# Designing a minibinder against a PaaI family thioesterase: a mutation-by-mutation review

The target is a PaaI family thioesterase from an uncultured Oscillibacter species, and the chain used here may be one domain of it. Enzymes of this family typically cleave thioester bonds, such as those joining acyl groups to coenzyme A.

Target sequence: MILRTQEDFRSYEERNGFLSNNHIHIDSVLPERSAVSVRIVPESRNAAGFVHGGLLMLLADVAASQTAMADGRQYVTQNTFVSFLSSVREGTLTAEGETVRRGKKTVLIRVRVCGETQKLLADASVTMMCTG

The binder is a 93-residue minibinder.

Starting binder sequence: MSEELERELAALEREFLEKTGIVVRLRATEESPREVRVVAEAAPDPPSPEDVRGVRQIIARAVWLYLDNGYKVLSDRQDETGRVYTLRLRRKD

Structure prediction before any mutation:
């Protein structure tokens, strides 16, 4: 089932506690592009007070998953390569996934994670593998 | 451009405001018999982060509306401020 409405996104997020517990929200899903966001809270930060790298990786994985699933199929993450380029301490961050190549069994998605000032925080290449 | 699509787009704009409280204007302009440009624009300038996400949300709804009516996406772009999202579509027939 393709998620299309805010009600669909909220329902999906509620069923997936890893997203809701980390304040991740699906903003939009288009055929070859998606956007997801996260609100940074004290628990989102590492010991140095910056957003945890693992949260940026999670955000990128969600964006890639939503981009892949826009064709109505099911996917799992096959691999991820993430470059951490900068960081922030607060705000709302956005990950945009864009299809690079959609094949029969795999979809390659590029994800860019940016802060509120459009500063690039992470750049990811994610391969999603179709399971059905 | 179909009058039914214009009515559905207007209904989407109203529904979005009712459900989210975010004011985003949604406008469609026929550029040719088979091409339409749809623009979503947040009312506040500068927009808040919520407004920027709202613009993304409503434009995605518009995309699926047009795809269900035989269009395909030619381009989609949100401007640098996030306040304006422009969508260009073409009818496949």
């Amino acid at each position: 089932m393709i998620l299309r409405t805010q009600e669909d996104f909220r329902s999906y997020e509620e069923r997936n506690g890893f997203l809701s517990n980390n304040h991740i929200h699906i903003d939009s899903v288009l055929p070859e592009r998606s956007a997801v966001s996260v609100r940074i809270v004290p628990e989102s930060r590492n010991a140095a007070g910056f957003v945890h790298g693992g949260l940026l990786m999670l955000l990128a994985d969600v964006a890639a998953s939503q981009t892949a699933m826009a064709d109505g199929r099911q996917y799992v993450t096959q691999n991820t390569f993430v470059s951490f380029l900068s960081s922030v301490r607060e705000g709302t961050l956005t990950a945009e996934g864009e299809t690079v190549r959609r094949g029969k069994k795999t979809v390659l998605i590029r994800v860019r994670v940016c802060g509120e000032t459009q500063k690039l925080l992470a750049d990811a290449s994610v391969t999603m593998m179709c399971t059905g | 451009m179909s009058e039914e699509l214009e009515r559905e787009l207007a209904a989407l704009e109203r529904e979005f405001l009712e459900k989210t409280g975010i004011v985003v204007r949604l406008r469609a302009t026929e550029e040719s018999p088979r091409e339409v440009r749809v623009v979503a624009e947040a009312a506040p300038d500068p927009p808040s982060p919520e407004d920027v996400r709202g613009v993304r949300q409503i434009i995605a709804r518009a995309v699926w509306l047009y795809l269900d009516n035989g269009y395909k996406v030619l381009s989609d772009r949100q401007d640098e401020t996030g306040r304006v999202y422009t969508l260009r579509l073409r009818r496949k027939d």

The site combines a helix carrying Gln6, Glu7 and Phe9, strands carrying Asp27 to Leu30, Arg33, Ala35, Ser37, Thr92, Thr94 and Glu96, and loop residues Ile2, Arg4, Thr5 and Pro31. It is a mixed surface, with greasy patches at Ile2, Leu30 and Pro31 set among charged residues of both signs.

The starting binder meets it mostly with its second helix. Trp64 sits against Ile2, Arg4, Leu30 and Pro31 and hydrogen-bonds to the backbone of Val29, while Val63 covers Leu30 and Leu67 covers Pro31. Around them, binder Arg56 pairs with target Glu96, Asp68 with Arg4, Lys19 (first helix) with Glu7, and Asp76 (third strand) with Arg33.

Structures and outcomes alike are a prediction model's reading of the interface, not laboratory results, and whether any of these designs truly binds is unknown.

## Glutamate in place of Gln57

Gln57, on the binder's second helix, hydrogen-bonded to target Gln6 and lay against Gln6 and Asp27. The mutation to glutamate appears to have no real effect on predicted binding to the target, so the starting design remained the current lead. Glu57 kept the hydrogen bond to Gln6 but lost its contact with Asp27, as did the neighboring Arg53. Like charges on Glu57 and Asp27 probably disfavor close contact.

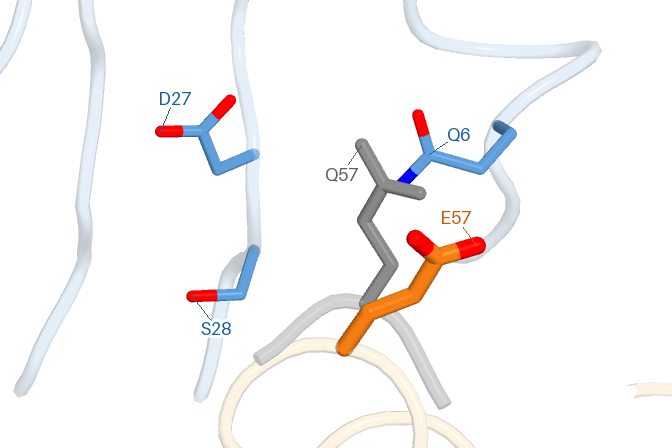
Glutamate in place of Gln57, near target residues Gln6, Asp27 and Ser28; the old side chain is gray, the new one orange and the target's residues blue. In every panel, a dashed line is a polar contact in that particular model; the description keeps to bonds found in a majority of the models.

## Lysine in place of Gln57

The same glutamine, with the same contacts to Gln6 and Asp27, was next changed to lysine. Where lysine replaces Gln57, this binder's predicted affinity climbs by a large margin, and the mutant became the current lead. Lys57 gave up the hydrogen bond to Gln6 but still lay against Gln6 and Asp27, and Arg53 gained a contact with Thr92. A likely reason is charge: lysine is positive and Asp27 negative.

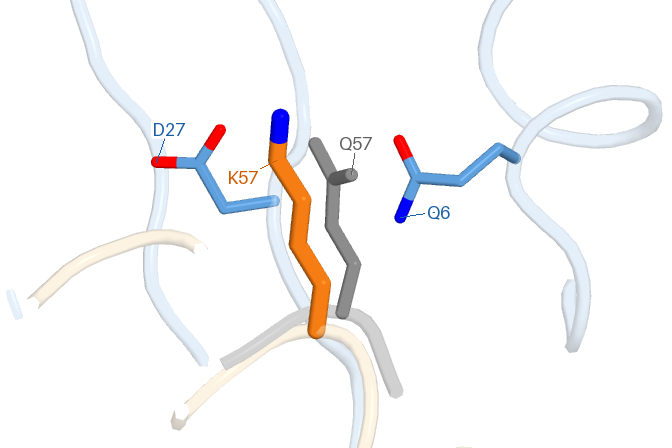
Lysine in place of Gln57, with target residues Gln6 and Asp27.

## Lysine in place of Arg53

Arg53, one helical turn before position 57, rested against target Asp27 and Thr92 in the current lead. Lysine keeps its positive charge. Summary for lysine in place of Arg53: a large predicted setback, and the lead was unchanged. Lys53 made only faint contact with Asp27 and Ser37, and the contact with Thr92 was gone. Positive charge alone seems not to be enough here; arginine's larger head group probably covers more of the surface.

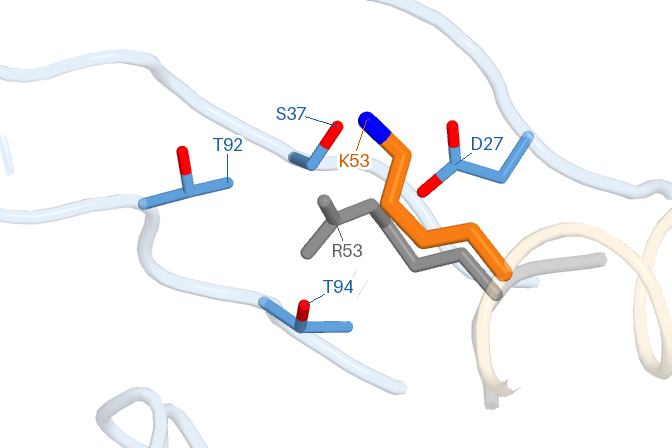
Lysine in place of Arg53, with target residues Asp27, Ser37, Thr92 and Thr94.

## Lysine in place of Pro49 and tyrosine in place of Arg61

Two mutations came together on the second helix. Pro49 had touched target Glu116, and Arg61 had lain against Thr5. The verdict on the pair is strongly reduced predicted binding, so the current lead stood. Neither new side chain was placed reliably against the target. Tyrosine removes the positive charge at position 61, but nothing here separates its effect from that of Lys49.

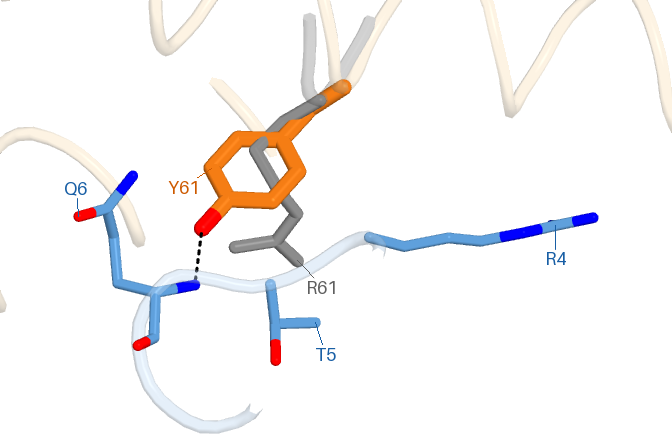
Tyrosine in place of Arg61, with target residues Arg4, Thr5 and Gln6.

## Asparagine in place of Tyr85

Tyr85, on the binder's fourth strand, made only slight contact with target Leu30 and Arg33. The asparagine form of the binder is predicted to grip the target much less tightly, and it was not carried forward. Asn85 held no lasting contact with the target. Elsewhere, Arg53 lost Asp27 and Asp76 lost Leu30. Asparagine is much smaller than tyrosine and probably leaves this edge uncovered, though such a large predicted loss is more than Tyr85's slight contacts would suggest.

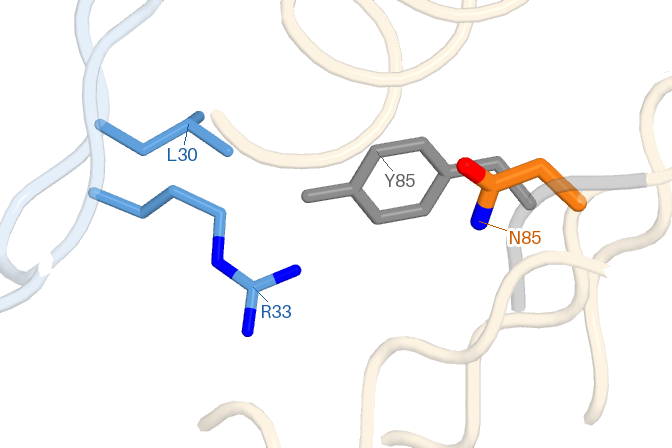
Asparagine in place of Tyr85, with target residues Leu30 and Arg33.

## Glutamate in place of Asp76

Asp76, on the third strand, formed a salt bridge with target Arg33, hydrogen-bonded to it through the binder's own backbone, and touched Leu30. Glutamate carries the same charge on a longer side chain. The mutation appears to impair predicted binding to the target severely, and the lead was kept. Glu76 retained the salt bridge, but the backbone hydrogen bond and the Leu30 contact were lost. The extra length probably fits less well at this spot.

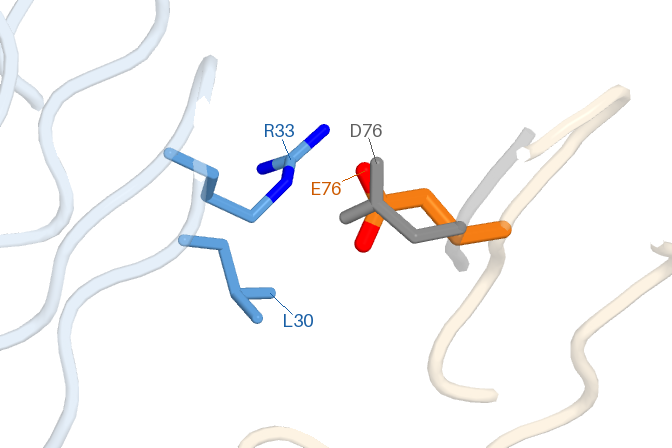
Glutamate in place of Asp76, with target residues Leu30 and Arg33.

## Tyrosine in place of Asp76

The same aspartate, with its salt bridge and backbone hydrogen bond to Arg33 and its contact with Leu30, was changed to tyrosine. Where tyrosine replaces Asp76, this binder's predicted affinity slips a long way, and the lead did not change. Tyr76 lay against Leu30 and Arg33, and its side chain hydrogen-bonded to the backbone of Pro31. Those contacts look respectable, but an uncharged ring cannot form a salt bridge with Arg33, which is the likely cost.

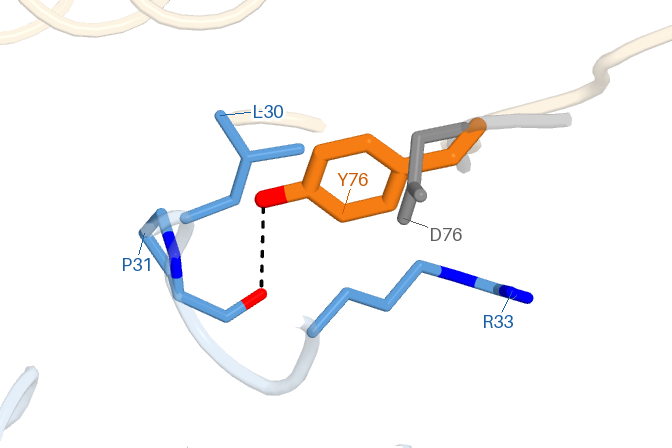
Tyrosine in place of Asp76, with target residues Leu30, Pro31 and Arg33.

## Glycine in place of Asp76

Glycine was then tried at this position, removing the side chain that had paired with Arg33 and touched Leu30. Summary for glycine in place of Asp76: a large predicted setback, with the lead retained. Gly76 had no reliable placement against the target. With no side chain, it has no charge to offer Arg33, and glycine's flexibility may also loosen the strand.

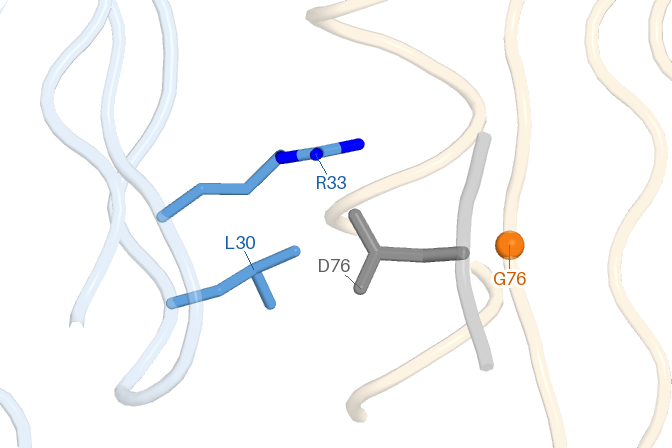
Glycine in place of Asp76, with target residues Leu30 and Arg33.

## Histidine in place of Arg53

Arg53 still rested on target Asp27 and Thr92 in the current lead when histidine was put in its place. The verdict on this mutation is strongly reduced predicted binding, and the lead held. Yet His53 touched both Asp27 and Thr92 and even hydrogen-bonded to Asp27; the only recorded loss was Asp76's contact with Leu30. The contacts do not explain the size of the drop. Histidine is smaller than arginine and mostly uncharged at neutral pH, which may contribute.

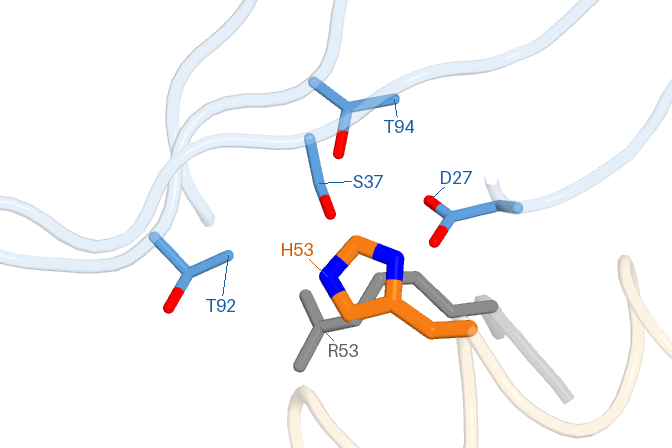
Histidine in place of Arg53, with target residues Asp27, Ser37, Thr92 and Thr94.

## Tyrosine in place of Lys57 and isoleucine in place of Leu87

Lys57 lay against target Gln6 and Asp27, while Leu87, on the fourth strand, had no lasting contact with the target. Both were changed at once. The double-mutant form of the binder is predicted to grip the target more tightly, a plain gain, and it became the current lead.

Tyr57 settled against Thr5, Gln6 and Phe9, and its side chain hydrogen-bonded to the backbone of Gln6. Ile87 only grazed Leu30, and Tyr85 gained a hydrogen bond to Arg33. In exchange, Arg53 lost Thr92, Ala60 lost Ser28 and Asp76 lost Leu30. An aromatic ring beside Phe9 is a plausible source of the gain, but the two mutations were never tested apart.

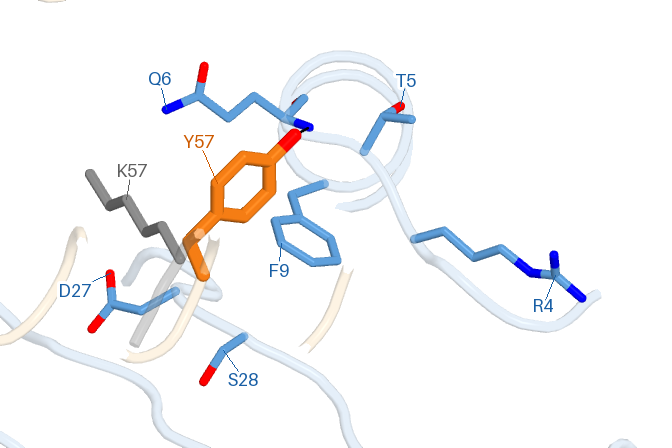
Tyrosine in place of Lys57, with target residues Arg4, Thr5, Gln6, Phe9, Asp27 and Ser28.

## Glutamate in place of Arg53 and lysine in place of Arg56

In the current lead, Arg53 lay against target Asp27 and Arg56 formed a salt bridge with Glu96. This mutant reversed the charge at the first position and kept it at the second. The pair appears to impair predicted binding to the target severely, and the lead stayed in place. Neither side chain was confidently positioned. Glutamate facing Asp27 would bring like charges together, a likely problem, though the share due to Lys56 is unknown.

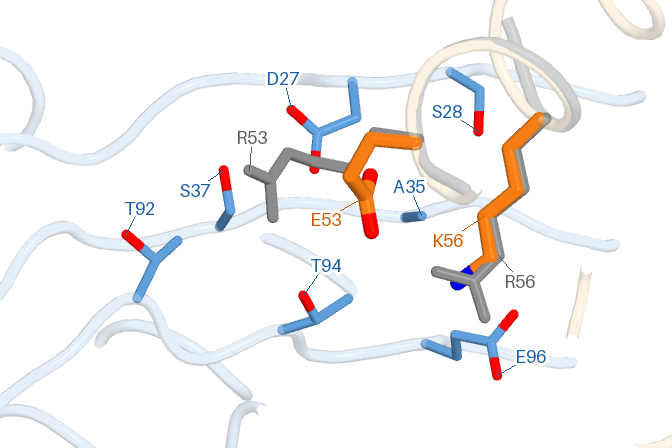
Glutamate in place of Arg53 and lysine in place of Arg56, laid onto the earlier design's pose, with target residues Asp27, Ser28, Ala35, Ser37, Thr92, Thr94 and Glu96.

## Histidine in place of Arg56

Arg56, with its salt bridge to target Glu96, was next changed alone. Where histidine replaces Arg56, this binder's predicted affinity slips, a plain loss rather than a large one, and the lead was not replaced. His56 touched Ala35 and Glu96 and hydrogen-bonded to Glu96, and binder Gln78 also gained a hydrogen bond there, while Leu67 lost Pro31. Histidine, mostly neutral, is probably a weaker partner for an acidic residue than arginine.

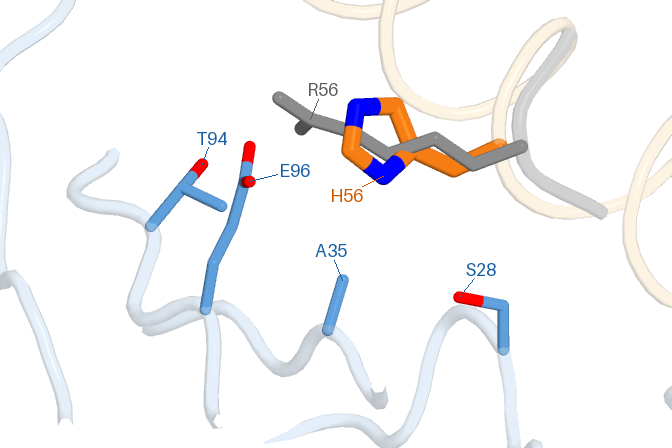
Histidine in place of Arg56, with target residues Ser28, Ala35, Thr94 and Glu96.

## Glutamine in place of Phe16 and arginine in place of Tyr85

Phe16, on the first helix, only brushed target Gln6, while Tyr85 hydrogen-bonded to Arg33. Summary for the two mutations together: a neutral change in predicted binding, so the lead was not updated. Gln16 had no lasting contact, and Arg85 placed a positive charge close to the target's own Arg33. Binder Val73 gained a contact with Glu32. Like charges should be unfavorable, and the contacts do not clearly show what offset them.

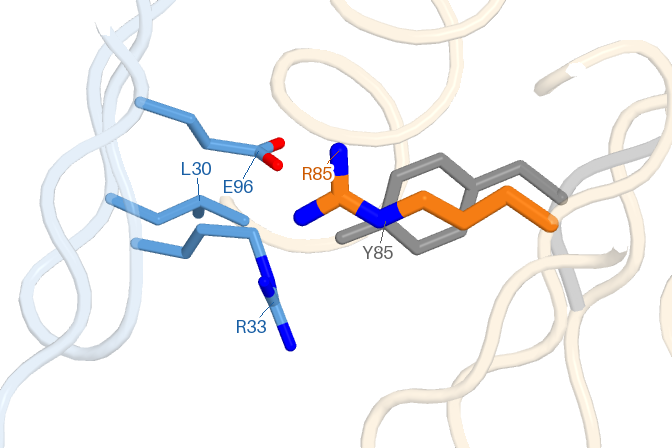
Arginine in place of Tyr85, with target residues Leu30, Arg33 and Glu96.

## Threonine in place of Arg61 and tyrosine in place of Trp64

Arg61 lay against target Thr5. Trp64 covered Ile2, Arg4 and Pro31 and hydrogen-bonded to the backbone of Val29. The verdict on changing both is strongly reduced predicted binding, and the lead survived. Neither replacement was placed with confidence. Both new side chains are smaller than the old ones, so lost coverage is a reasonable inference, but the blame cannot be divided.

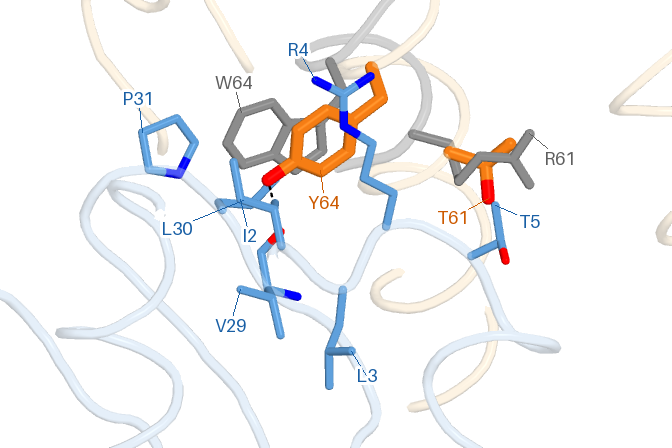
Threonine in place of Arg61 and tyrosine in place of Trp64, with target residues Ile2, Leu3, Arg4, Thr5, Val29, Leu30 and Pro31.

## Aspartate in place of Tyr57 and phenylalanine in place of Tyr85

Tyr57 touched target Thr5, Gln6 and Phe9 and hydrogen-bonded to the backbone of Gln6; Tyr85 hydrogen-bonded to Arg33. The mutant carrying both changes is predicted to grip the target much less tightly, and the lead remained. Asp57 kept only Gln6, through contact and a hydrogen bond. Phe85 lay against Arg33 without the hydrogen bond, and Arg61 lost Thr5. Aspartate is probably too small to cover what tyrosine did, though Phe85 may share the cost.

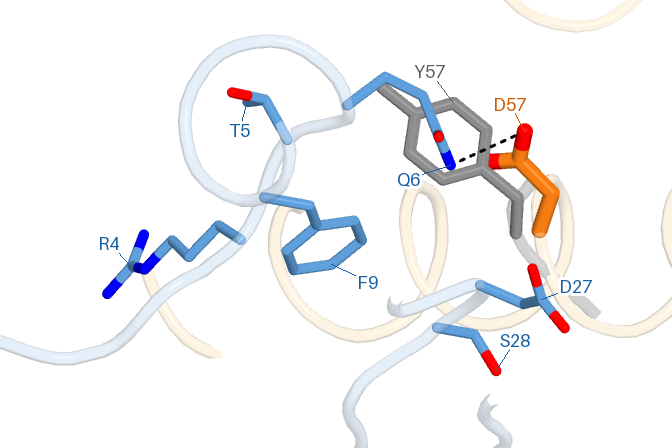
Aspartate in place of Tyr57, with target residues Arg4, Thr5, Gln6, Phe9, Asp27 and Ser28.

## Leucine in place of Tyr57 and isoleucine in place of Tyr85

The same two tyrosines, with the same contacts, were replaced by greasy side chains. The pair appears to impair predicted binding to the target severely, and the lead was again kept. Neither Leu57 nor Ile85 was reliably placed. Both lack the hydroxyl group that tyrosine uses for hydrogen bonding, a likely part of the loss, but the two effects cannot be told apart.

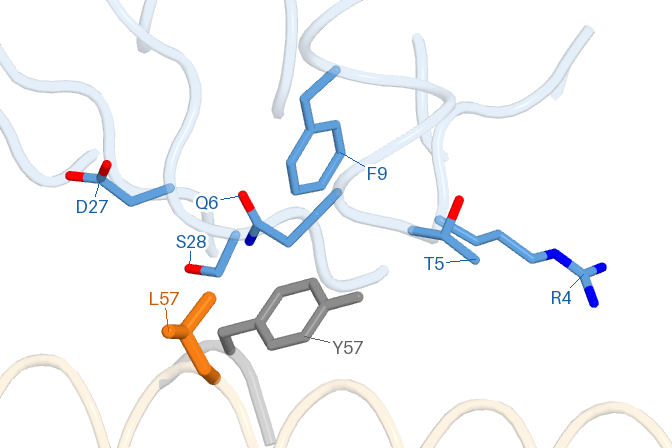
Leucine in place of Tyr57, with target residues Arg4, Thr5, Gln6, Phe9, Asp27 and Ser28.

## The best design

The best design overall is the mutant with Tyr57 and Ile87, which differs from the starting binder only at those two positions. It is predicted to bind far better than the start, and its modelled interface is confident.

Best binder sequence: MSEELERELAALEREFLEKTGIVVRLRATEESPREVRVVAEAAPDPPSPEDVRGVRYIIARAVWLYLDNGYKVLSDRQDETGRVYTIRLRRKD

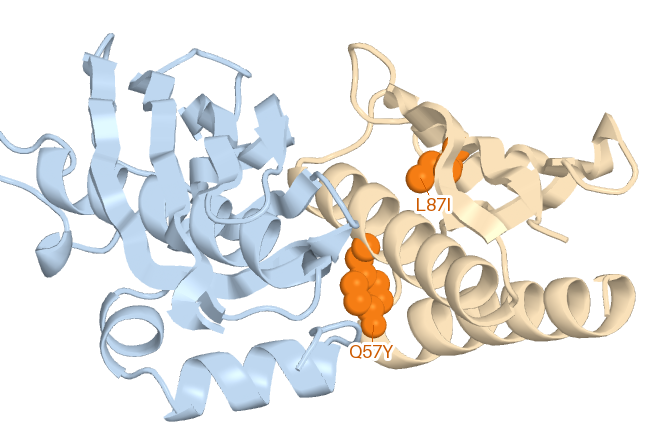
The whole complex, with the target in pale blue, the binder in pale orange and the side chains that differ from the start as orange spheres.

## What this target wants from a binder

The predictions favor a second helix that carries most of the interface. At position 53, facing Asp27, they favor arginine: lysine and histidine each did far worse alone, and glutamate failed in a pair. At position 56, arginine suits Glu96 better than histidine; lysine was tried only in a failing pair.

Position 57 is the most adaptable. Glutamate matched glutamine, lysine was predicted to be much better, and tyrosine, arriving with Ile87, better still. Aspartate and leucine both fared badly there, each alongside a change at Tyr85. A large side chain that can both cover Thr5, Gln6 and Phe9 and hydrogen-bond looks most promising.

At position 76, the predictions favor keeping aspartate opposite Arg33. Glutamate, tyrosine and glycine all did far worse, so neither the charge nor new contacts alone sufficed. Tyr85 is worth keeping too: asparagine was costly alone, while arginine was tolerated alongside Gln16.

Arg61 and Trp64 deserve caution, since every mutant that changed them did far worse, but always in pairs. Lys19, Val63, Leu67 and Asp68 also touch the target and were never varied, so their importance is inferred from contacts alone. What to avoid, on these predictions, is trimming the side chains at the edges, placing acidic groups near Asp27, and trusting a good-looking contact to make up for a lost charge pair.